The target is a ribosomal protein eL8/eL30/eS12/Gadd45 domain-containing protein from Elysia, shown here by a sequence that may be one domain of it: MPLPETMGPENQVDSRYLKAMGINLLTCIKQAHRKRHLICGMTACAEQLKRDPETVMMCILPEDSGNVAANIHQMLIEAFCRENFVPILKTTEPHKMDTLINKLNDKKDVDASCILLQNAKLGPSKQDEALCKFYNDMMSNPHPMPYLTLPD

The starting binder, an 80-residue minibinder, is: MRRARSRALNAKIMAILFNPGDLEELIRAFIELLSSDPGFQEVFREIVFDGGAPDDEKGSIKNNKLSDLEIELQKIQEAQ

The predicted pose of the binder on its target:
């Protein structure tokens, strides 16, 4: 009997689940910002990863289709994270992350090409735990693809 | 607890990330690391293979990141 994964679009993961996890990700980012556990920008993220990668719960890399330098930096960050066992989550529609990060920082032109969620001092929220479970579930596949899209 | 990290590779990656050079210098440094460091070759293969399209129906290995880099290098060389 053929496996369902060889049939139809998105045959491996429920699109409603992915939308719910996108909303969950938004909550994680807002909570991290409020609690000062959110690091934004390629340079700031690289500095924290170099200093102490064990403090990072998850590195978020919005997919950037039009900027070669950002893509190279993101591949270097991803390589570093894989070597140091830092979870990586990629997001689609990178303009949504740009909008969110600029809003949270009440600024324009904040670099949103790399985002770190640091470990919360009082322990993870339920949303943090759900995000980590999502990551672990995705990484159990032979070709893991932990991708989410932020909600509108 | 995490395993011990490759300090040499970590340093090479960070040196590129913190280099204030232009795009051509960035691309050339990235390609030099990829061509010269077996540890980076191994992890980059993971990035390309795992980061490709989730459904590679024609059996082609998704290496979009490598193809994009080769295209950009060609553009830079032709512009000079």
């Amino acid at each position: 009997m053929p496996l369902p994964e060889t049939m139809g679009p998105e045959n491996q993961v429920d699109s409603r689940y992915l939308k719910a996890m996108g909303i969950n990700l938004l909550t994680c980012i807002k909570q991290a910002h409020r609690k000062r556990h959110l690091i934004c920008g390629m340079t700031a993220c690289a500095e924290q990863l170099k200093r102490d990668p064990e403090t990072v719960m998850m590195c978020i890399l919005p997919e950037d289709s039009g900027n070669v330098a950002a893509n190279i930096h993101q591949m270097l960050i991803e390589a570093f994270c894989r070597e140091n066992f830092v979870p990586i989550l990629k997001t689609t529609e990178p303009h949504k992350m740009d909008t969110l990060i600029n809003k949270l920082n009440d600024k324009k032109d904040v670099d949103a090409s790399c985002i770190l969620l640091q470990n919360a001092k009082l322990g993870p929220s339920k949303q943090d735990e759900a995000l980590c479970k999502f990551y672990n579930d995705m990484m159990s596949n032979p070709h893991p693809m932990p991708y989410l899209t932020l909600p509108d | 607890m995490r395993r011990a990290r490759s300090r040499a590779l970590n340093a090479k990656i960070m040196a590129i990330l913190f280099n204030p050079g232009d795009l051509e210098e960035l691309i050339r440094a990235f390609i030099e690391l990829l061509s010269s460091d077996p540890g980076f070759q191994e992890v980059f293969r993971e990035i390309v293979f795992d980061g490709g399209a989730p459904d590679d129906e024609k059996g082609s290995i998704k290496n979009n990141k490598l193809s994009d880099l080769e295209i950009e290098l060609q553009k830079i060389q032709e512009a000079q």

The site centers on a helical stretch of the target, where V68, A69, I72, M75, L76, A79 and F80 offer a nonpolar surface. Around it lie the target's A46 to K50, the polar R82, E83 and N84, and a loop from P142 to M145. All structures and outcomes here are computed, and none rests on a binding measurement.

Each mutant carries edits to the binder and is compared with the reference, the best design so far, which is initially the starting binder.

How does R2E/L9W, in the binder's opening loop and helix 1, compare with the reference?

Result: It ranks worse. R2 hydrogen-bonds to the backbone of target N84 and lies against F85, whereas E2 finds no stable partner. W9 keeps leucine's contact with target E83 and reaches A79, which binder I13 stops touching. The larger ring may crowd its neighbor, but its effect cannot be separated from the charge reversal.

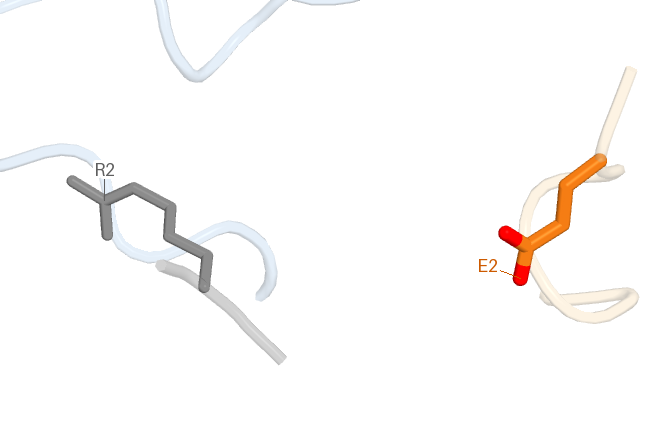
R2E, with the old binder overlaid on the new pose: old side chain gray, new one orange, and no target residue (blue in other close-ups) near enough to draw. In every panel, a dashed line is a polar contact in that particular model; the description keeps to bonds found in a majority of the models.

What does R2Y do on its own?

Result: It scores about level with the reference. Y2 also gives up target N84 and F85, so those contacts seem dispensable. The previous drop more likely involves the added negative charge or W9.

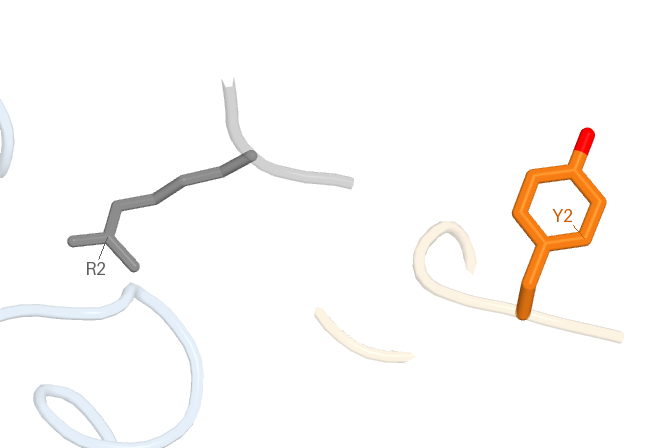
R2Y, with the old binder overlaid on the new pose and no target residue in range.

What happens when R2M is paired with E72W in helix 4?

Result: The ranking is essentially unchanged. M2 makes no lasting contact, and binder W72 rests on target V68 just as the glutamate does. The extra nonpolar surface finds no new partner.

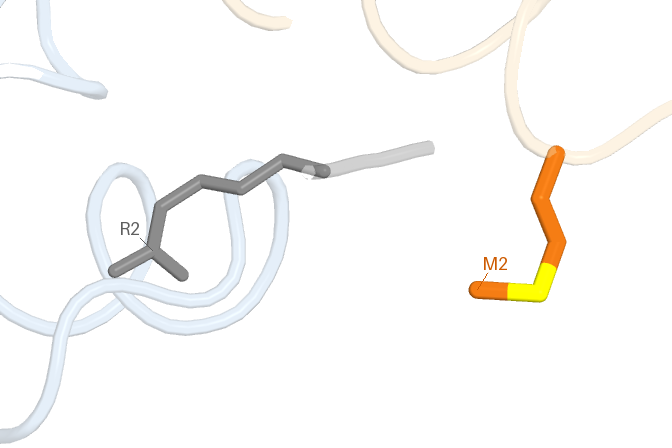
R2M, with the old binder overlaid on the new pose and no target residue near enough to show.

How does F40Y, which adds a hydroxyl in helix 3, fare?

Result: Predicted affinity is about the same. F40 sits against target L76 and A79, while Y40 holds neither. Binder F44 takes up both, which may compensate.

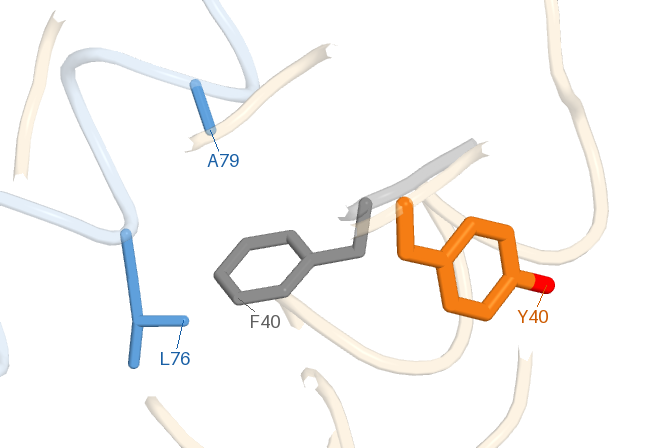
F40Y beside target L76 and A79.

Farther along helix 3, what is the effect of F49H/D50E?

Result: By the model, it is about as likely to bind. Binder F49 only grazes target H143, so little is lost when H49 lets go. E50, though longer than aspartate, preserves the salt bridge to target R82.

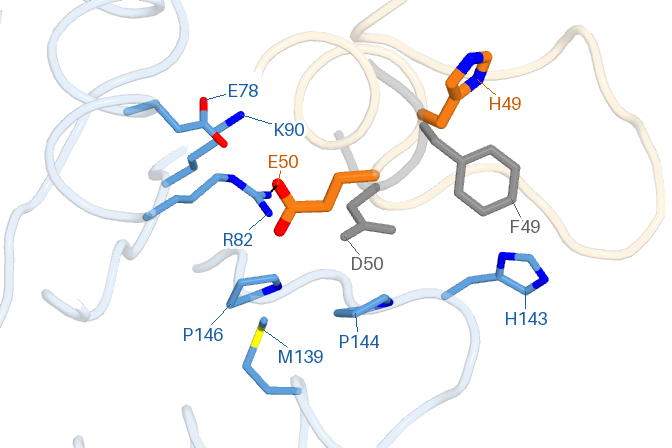
F49H/D50E with target E78, R82, K90 and nearby loop residues including H143 and P144.

Where does R3P/R5M, which replaces two arginines in the opening loop, rank?

Result: It ranks alongside the reference. R3's contact with target F85 and R5's faint one with E83 both disappear, and neither replacement engages the target. This loop appears to contribute little.

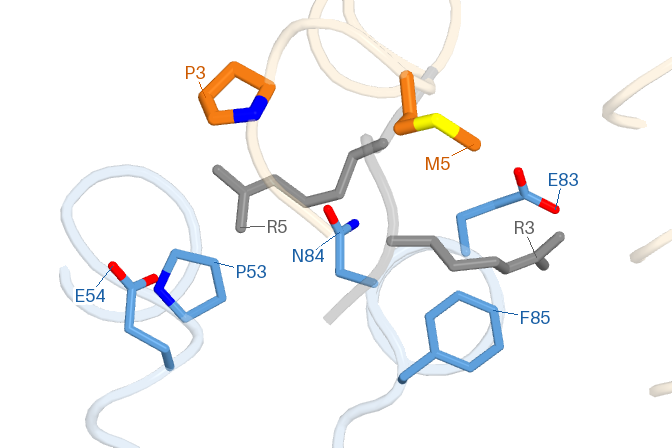
R3P/R5M near target P53, E54, E83, N84 and F85.

What follows from F30Y in helix 2?

Result: It scores above the reference and takes its place. Y30 covers the same target residues as F30: I72, M75 and L76. Elsewhere, binder F49 gains a backbone hydrogen bond to target H143, while binder E46 loses its salt bridge to R82. The hydroxyl has no evident target partner, so the local contacts do not explain the gain; a small shift in how the binder sits may be responsible.

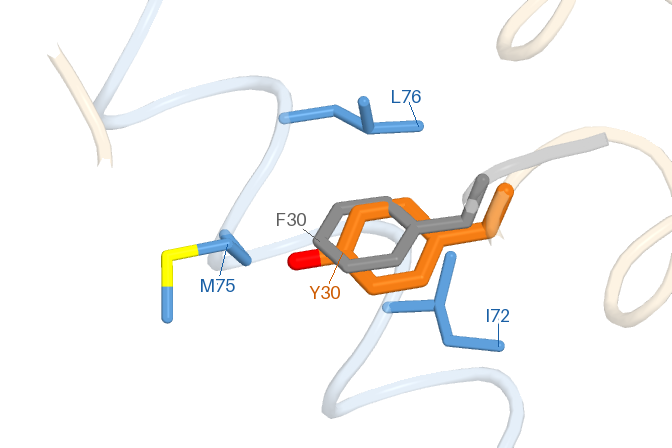
F30Y against target I72, M75 and L76.

With Y30 in place, how does M14Y/L26W, in helices 1 and 2, perform?

Result: Predicted affinity is far lower. M14 fits among target A46, L49, K50 and F80, but Y14 retains only K50. L26 spans target A69, I72 and H73, but W26 retains only H73. Rigid rings probably fit these spaces poorly, though the blame cannot be divided.

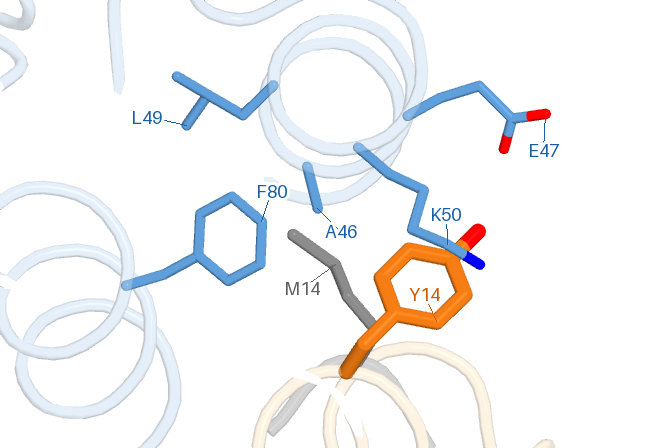
M14Y among target A46, E47, L49, K50 and F80.

What about F44N/D50E, both in helix 3?

Result: This mutant is less likely to bind, by the model. Binder F44 leans on target M75, a contact the small, polar N44 does not keep. E50 still pairs with target R82, but leaves P144 and approaches the like-charged E78. D50E was part of an earlier neutral mutant, which casts suspicion on F44N, but that reference lacked Y30 and either edit could matter.

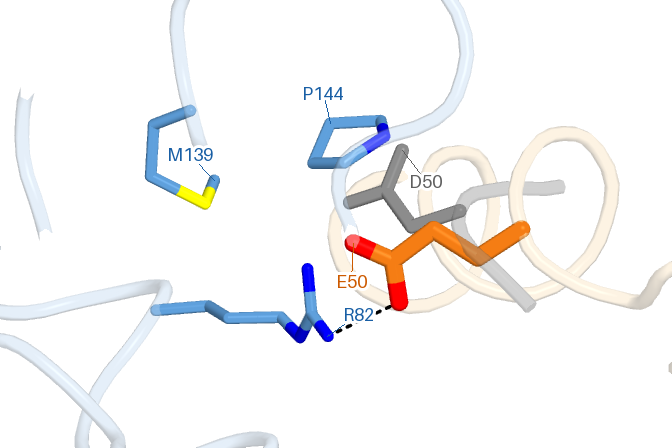
D50E with target R82, M139 and P144.

How do L17I in helix 1 and E72F in helix 4 score together?

Result: They score below the reference. I17 keeps target L76 and I77 but loses H73, perhaps because isoleucine branches closer to the backbone than leucine. Binder F72 loses the glutamate's contact with target V68, and binder F49's hydrogen bond to H143 also goes. Neither edit is isolated.

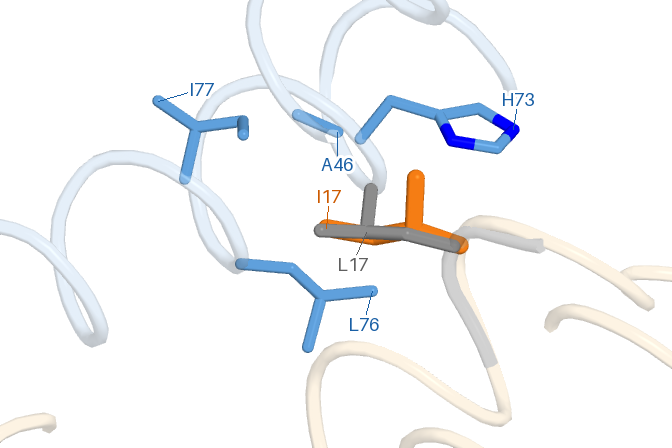
L17I beside target A46, H73, L76 and I77.

What does M1S do at the binder's N-terminus?

Result: The score hardly moves. M1 merely brushes target E54, and S1 has no regular contact. Binder S6 gains a hydrogen bond to target E83 as R2 leaves F85, again suggesting a loosely engaged loop.

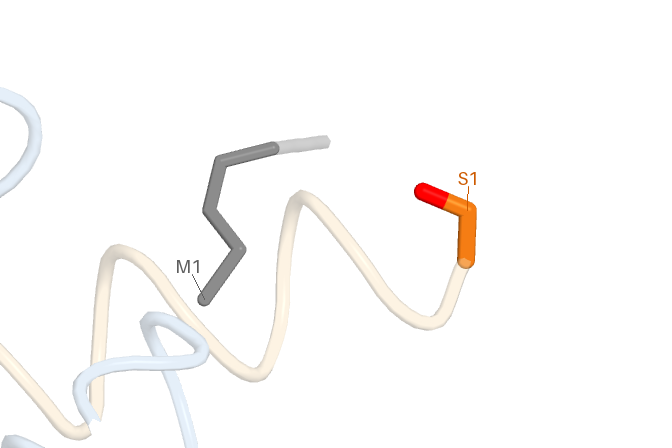
M1S, with the old binder overlaid on the new pose and no target residue close enough to draw.

How does I27L/F49Y, in helices 2 and 3, compare?

Result: It ranks better and becomes the reference, adding both edits to F30Y. Binder position 27 switches from target V68 to I72. Y49 keeps phenylalanine's packing and backbone hydrogen bond with target H143. Binder I47 regains target A79, and D50 trades its contact with P144 for a backbone-to-backbone hydrogen bond with M145. A closer fit at both the helix and the loop is plausible, but neither edit can be credited alone.

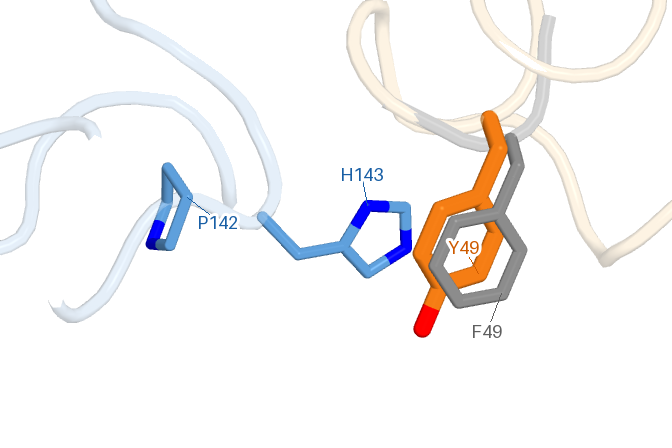
F49Y beside target P142 and H143.

What is the effect of G52S, in the loop after helix 3?

Result: Predicted affinity is lower. G52 lightly touches target H143 and P144, and S52 only H143, but more changes nearby. Binder Y49 stops packing against H143, and D50 loses its bonds to target R82 and M145. Glycine may allow a backbone shape or close approach that serine hinders.

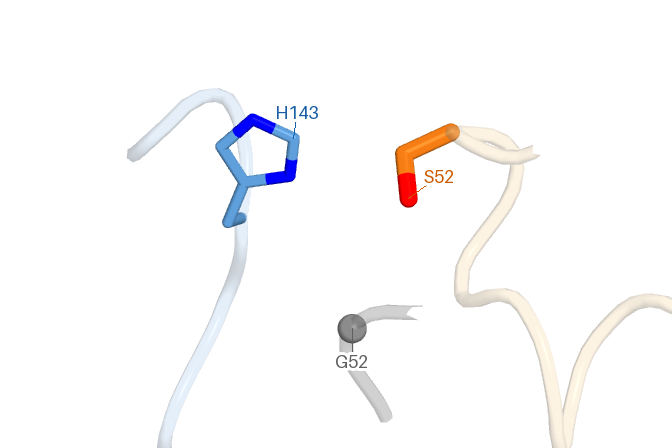
G52S near target H143, with the old binder overlaid on the new pose.

Where does R5W/L23R, in the opening loop and helix 2, land?

Result: It scores far below the reference. W5, like R5, only skims the target near E83. Binder L23 rests on target A69, whereas R23 just grazes V68, and D50's bond to M145 is lost. A charge at this nonpolar spot is the likelier cause, since position 5 tolerated methionine, though W5 is not tested alone.

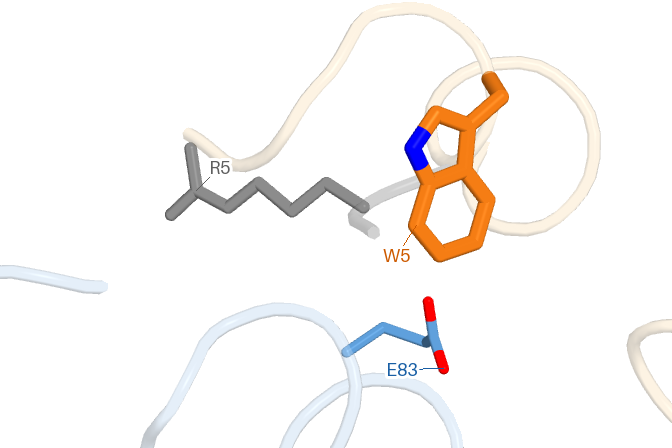
R5W near target E83, with the old binder overlaid on the new pose.

What happens with L27K/V43G, in helices 2 and 3?

Result: By the model, it is much less likely to bind. K27 exchanges leucine's packing on target I72 for glancing contacts. Binder V43 meets target A79, R82 and E83, while G43 scarcely reaches R82. D50's bonds to target R82 and M145 also vanish. Lysine puts charge by a nonpolar surface, and glycine removes packing and tends to destabilize helices, so both may contribute.

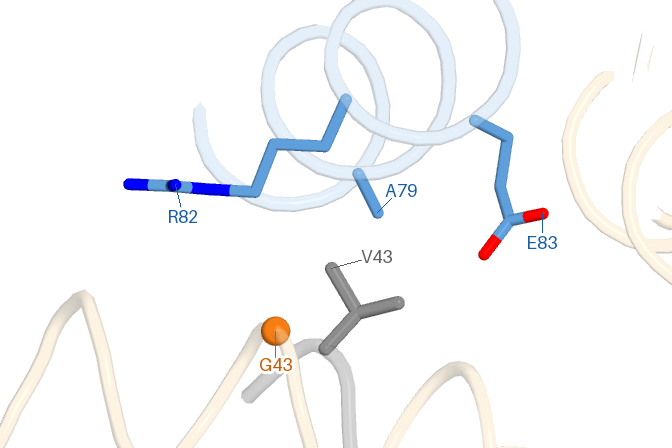
V43G opposite target A79, R82 and E83.

How does F18N/I47M, in helices 1 and 3, rank?

Result: It ranks worse. Binder F18 lies across target A46, E47 and K50, which N18 only brushes. Binder M47 keeps isoleucine's partners, target M75, E78, A79 and R82. The contacts point toward the missing ring, although the methionine may share the cost.

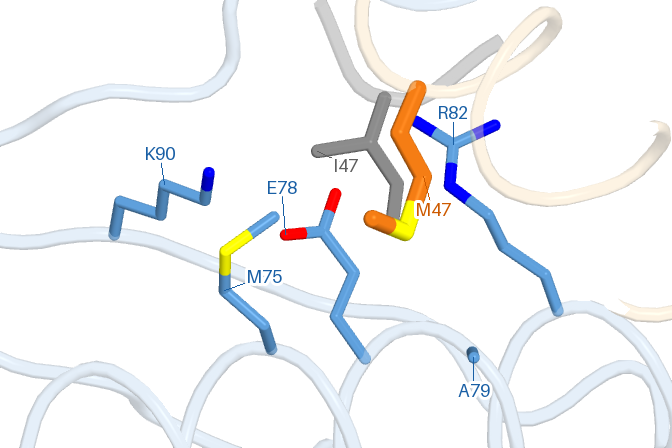
I47M among target M75, E78, A79, R82 and K90.

What does E46W do in helix 3?

Result: It scores well below the reference, a large drop. Binder E46 has only slight contact with target R82, while W46 presses on both R82 and P144. Yet binder D50 loses its salt bridge to R82, I47 leaves target M75, and Y49 stops packing against H143. The ring seems to make its own contacts at its neighbors' expense, and it removes a negative charge near the arginine.

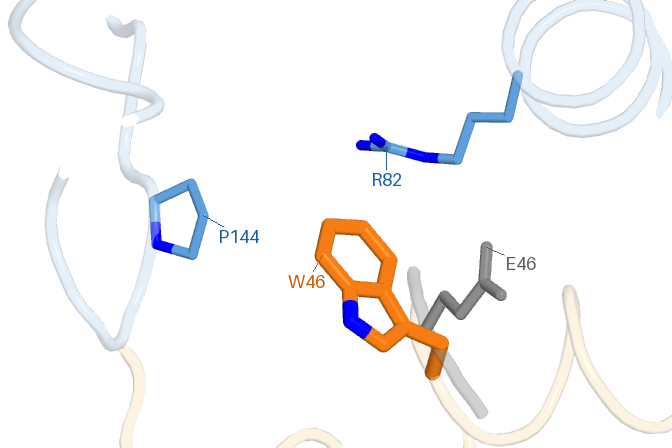
E46W against target R82 and P144.

The best design overall carries I27L/F30Y/F49Y. It ranks better than the starting binder, and its interface is predicted with confidence. Its sequence is: MRRARSRALNAKIMAILFNPGDLEELLRAYIELLSSDPGFQEVFREIVYDGGAPDDEKGSIKNNKLSDLEIELQKIQEAQ

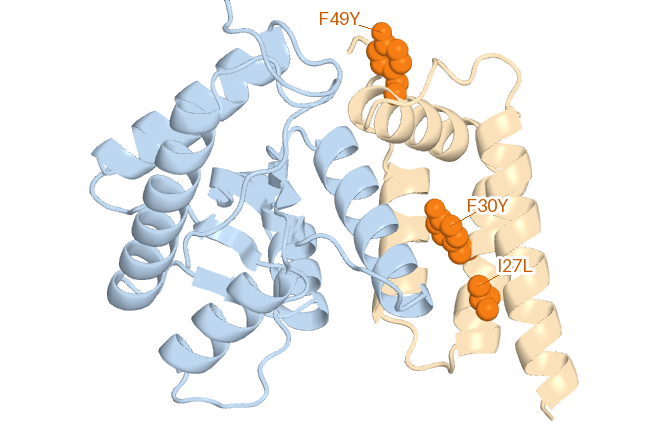
The final complex, with the target pale blue, the binder pale orange and side chains that differ from the start as orange spheres.

For this target, the predictions favor nonpolar side chains shaped to its central helix. Binder I13, L17, L23, L26, L27, Y30, F40, V43, F44 and I47 cover the target from A69 to F80. Aliphatic residues suit 17, 23, 26, 27 and 43, tyrosine is preferred to phenylalanine at 30, and a ring appears useful at 44. Toward target A46 to K50, flexible M14 and aromatic F18 are favored. Many of these preferences come from paired edits and remain tentative.

At the rim, the favored design has binder N10 hydrogen-bonded to target N84, an acid at 50 paired with target R82, and Y49 and D50 bonded through backbone atoms to the target's H143 to M145 loop. Glycine is preferred to serine at 52, while the binder's opening loop accepts a range of substitutions.

The predictions argue against tryptophan at 46 and, less directly, against large rings at 14 and 26, positive charges at 23 and 27, and small replacements at 18, 43 and 44. A new contact seems worth little when it disturbs the packing and bonds around it.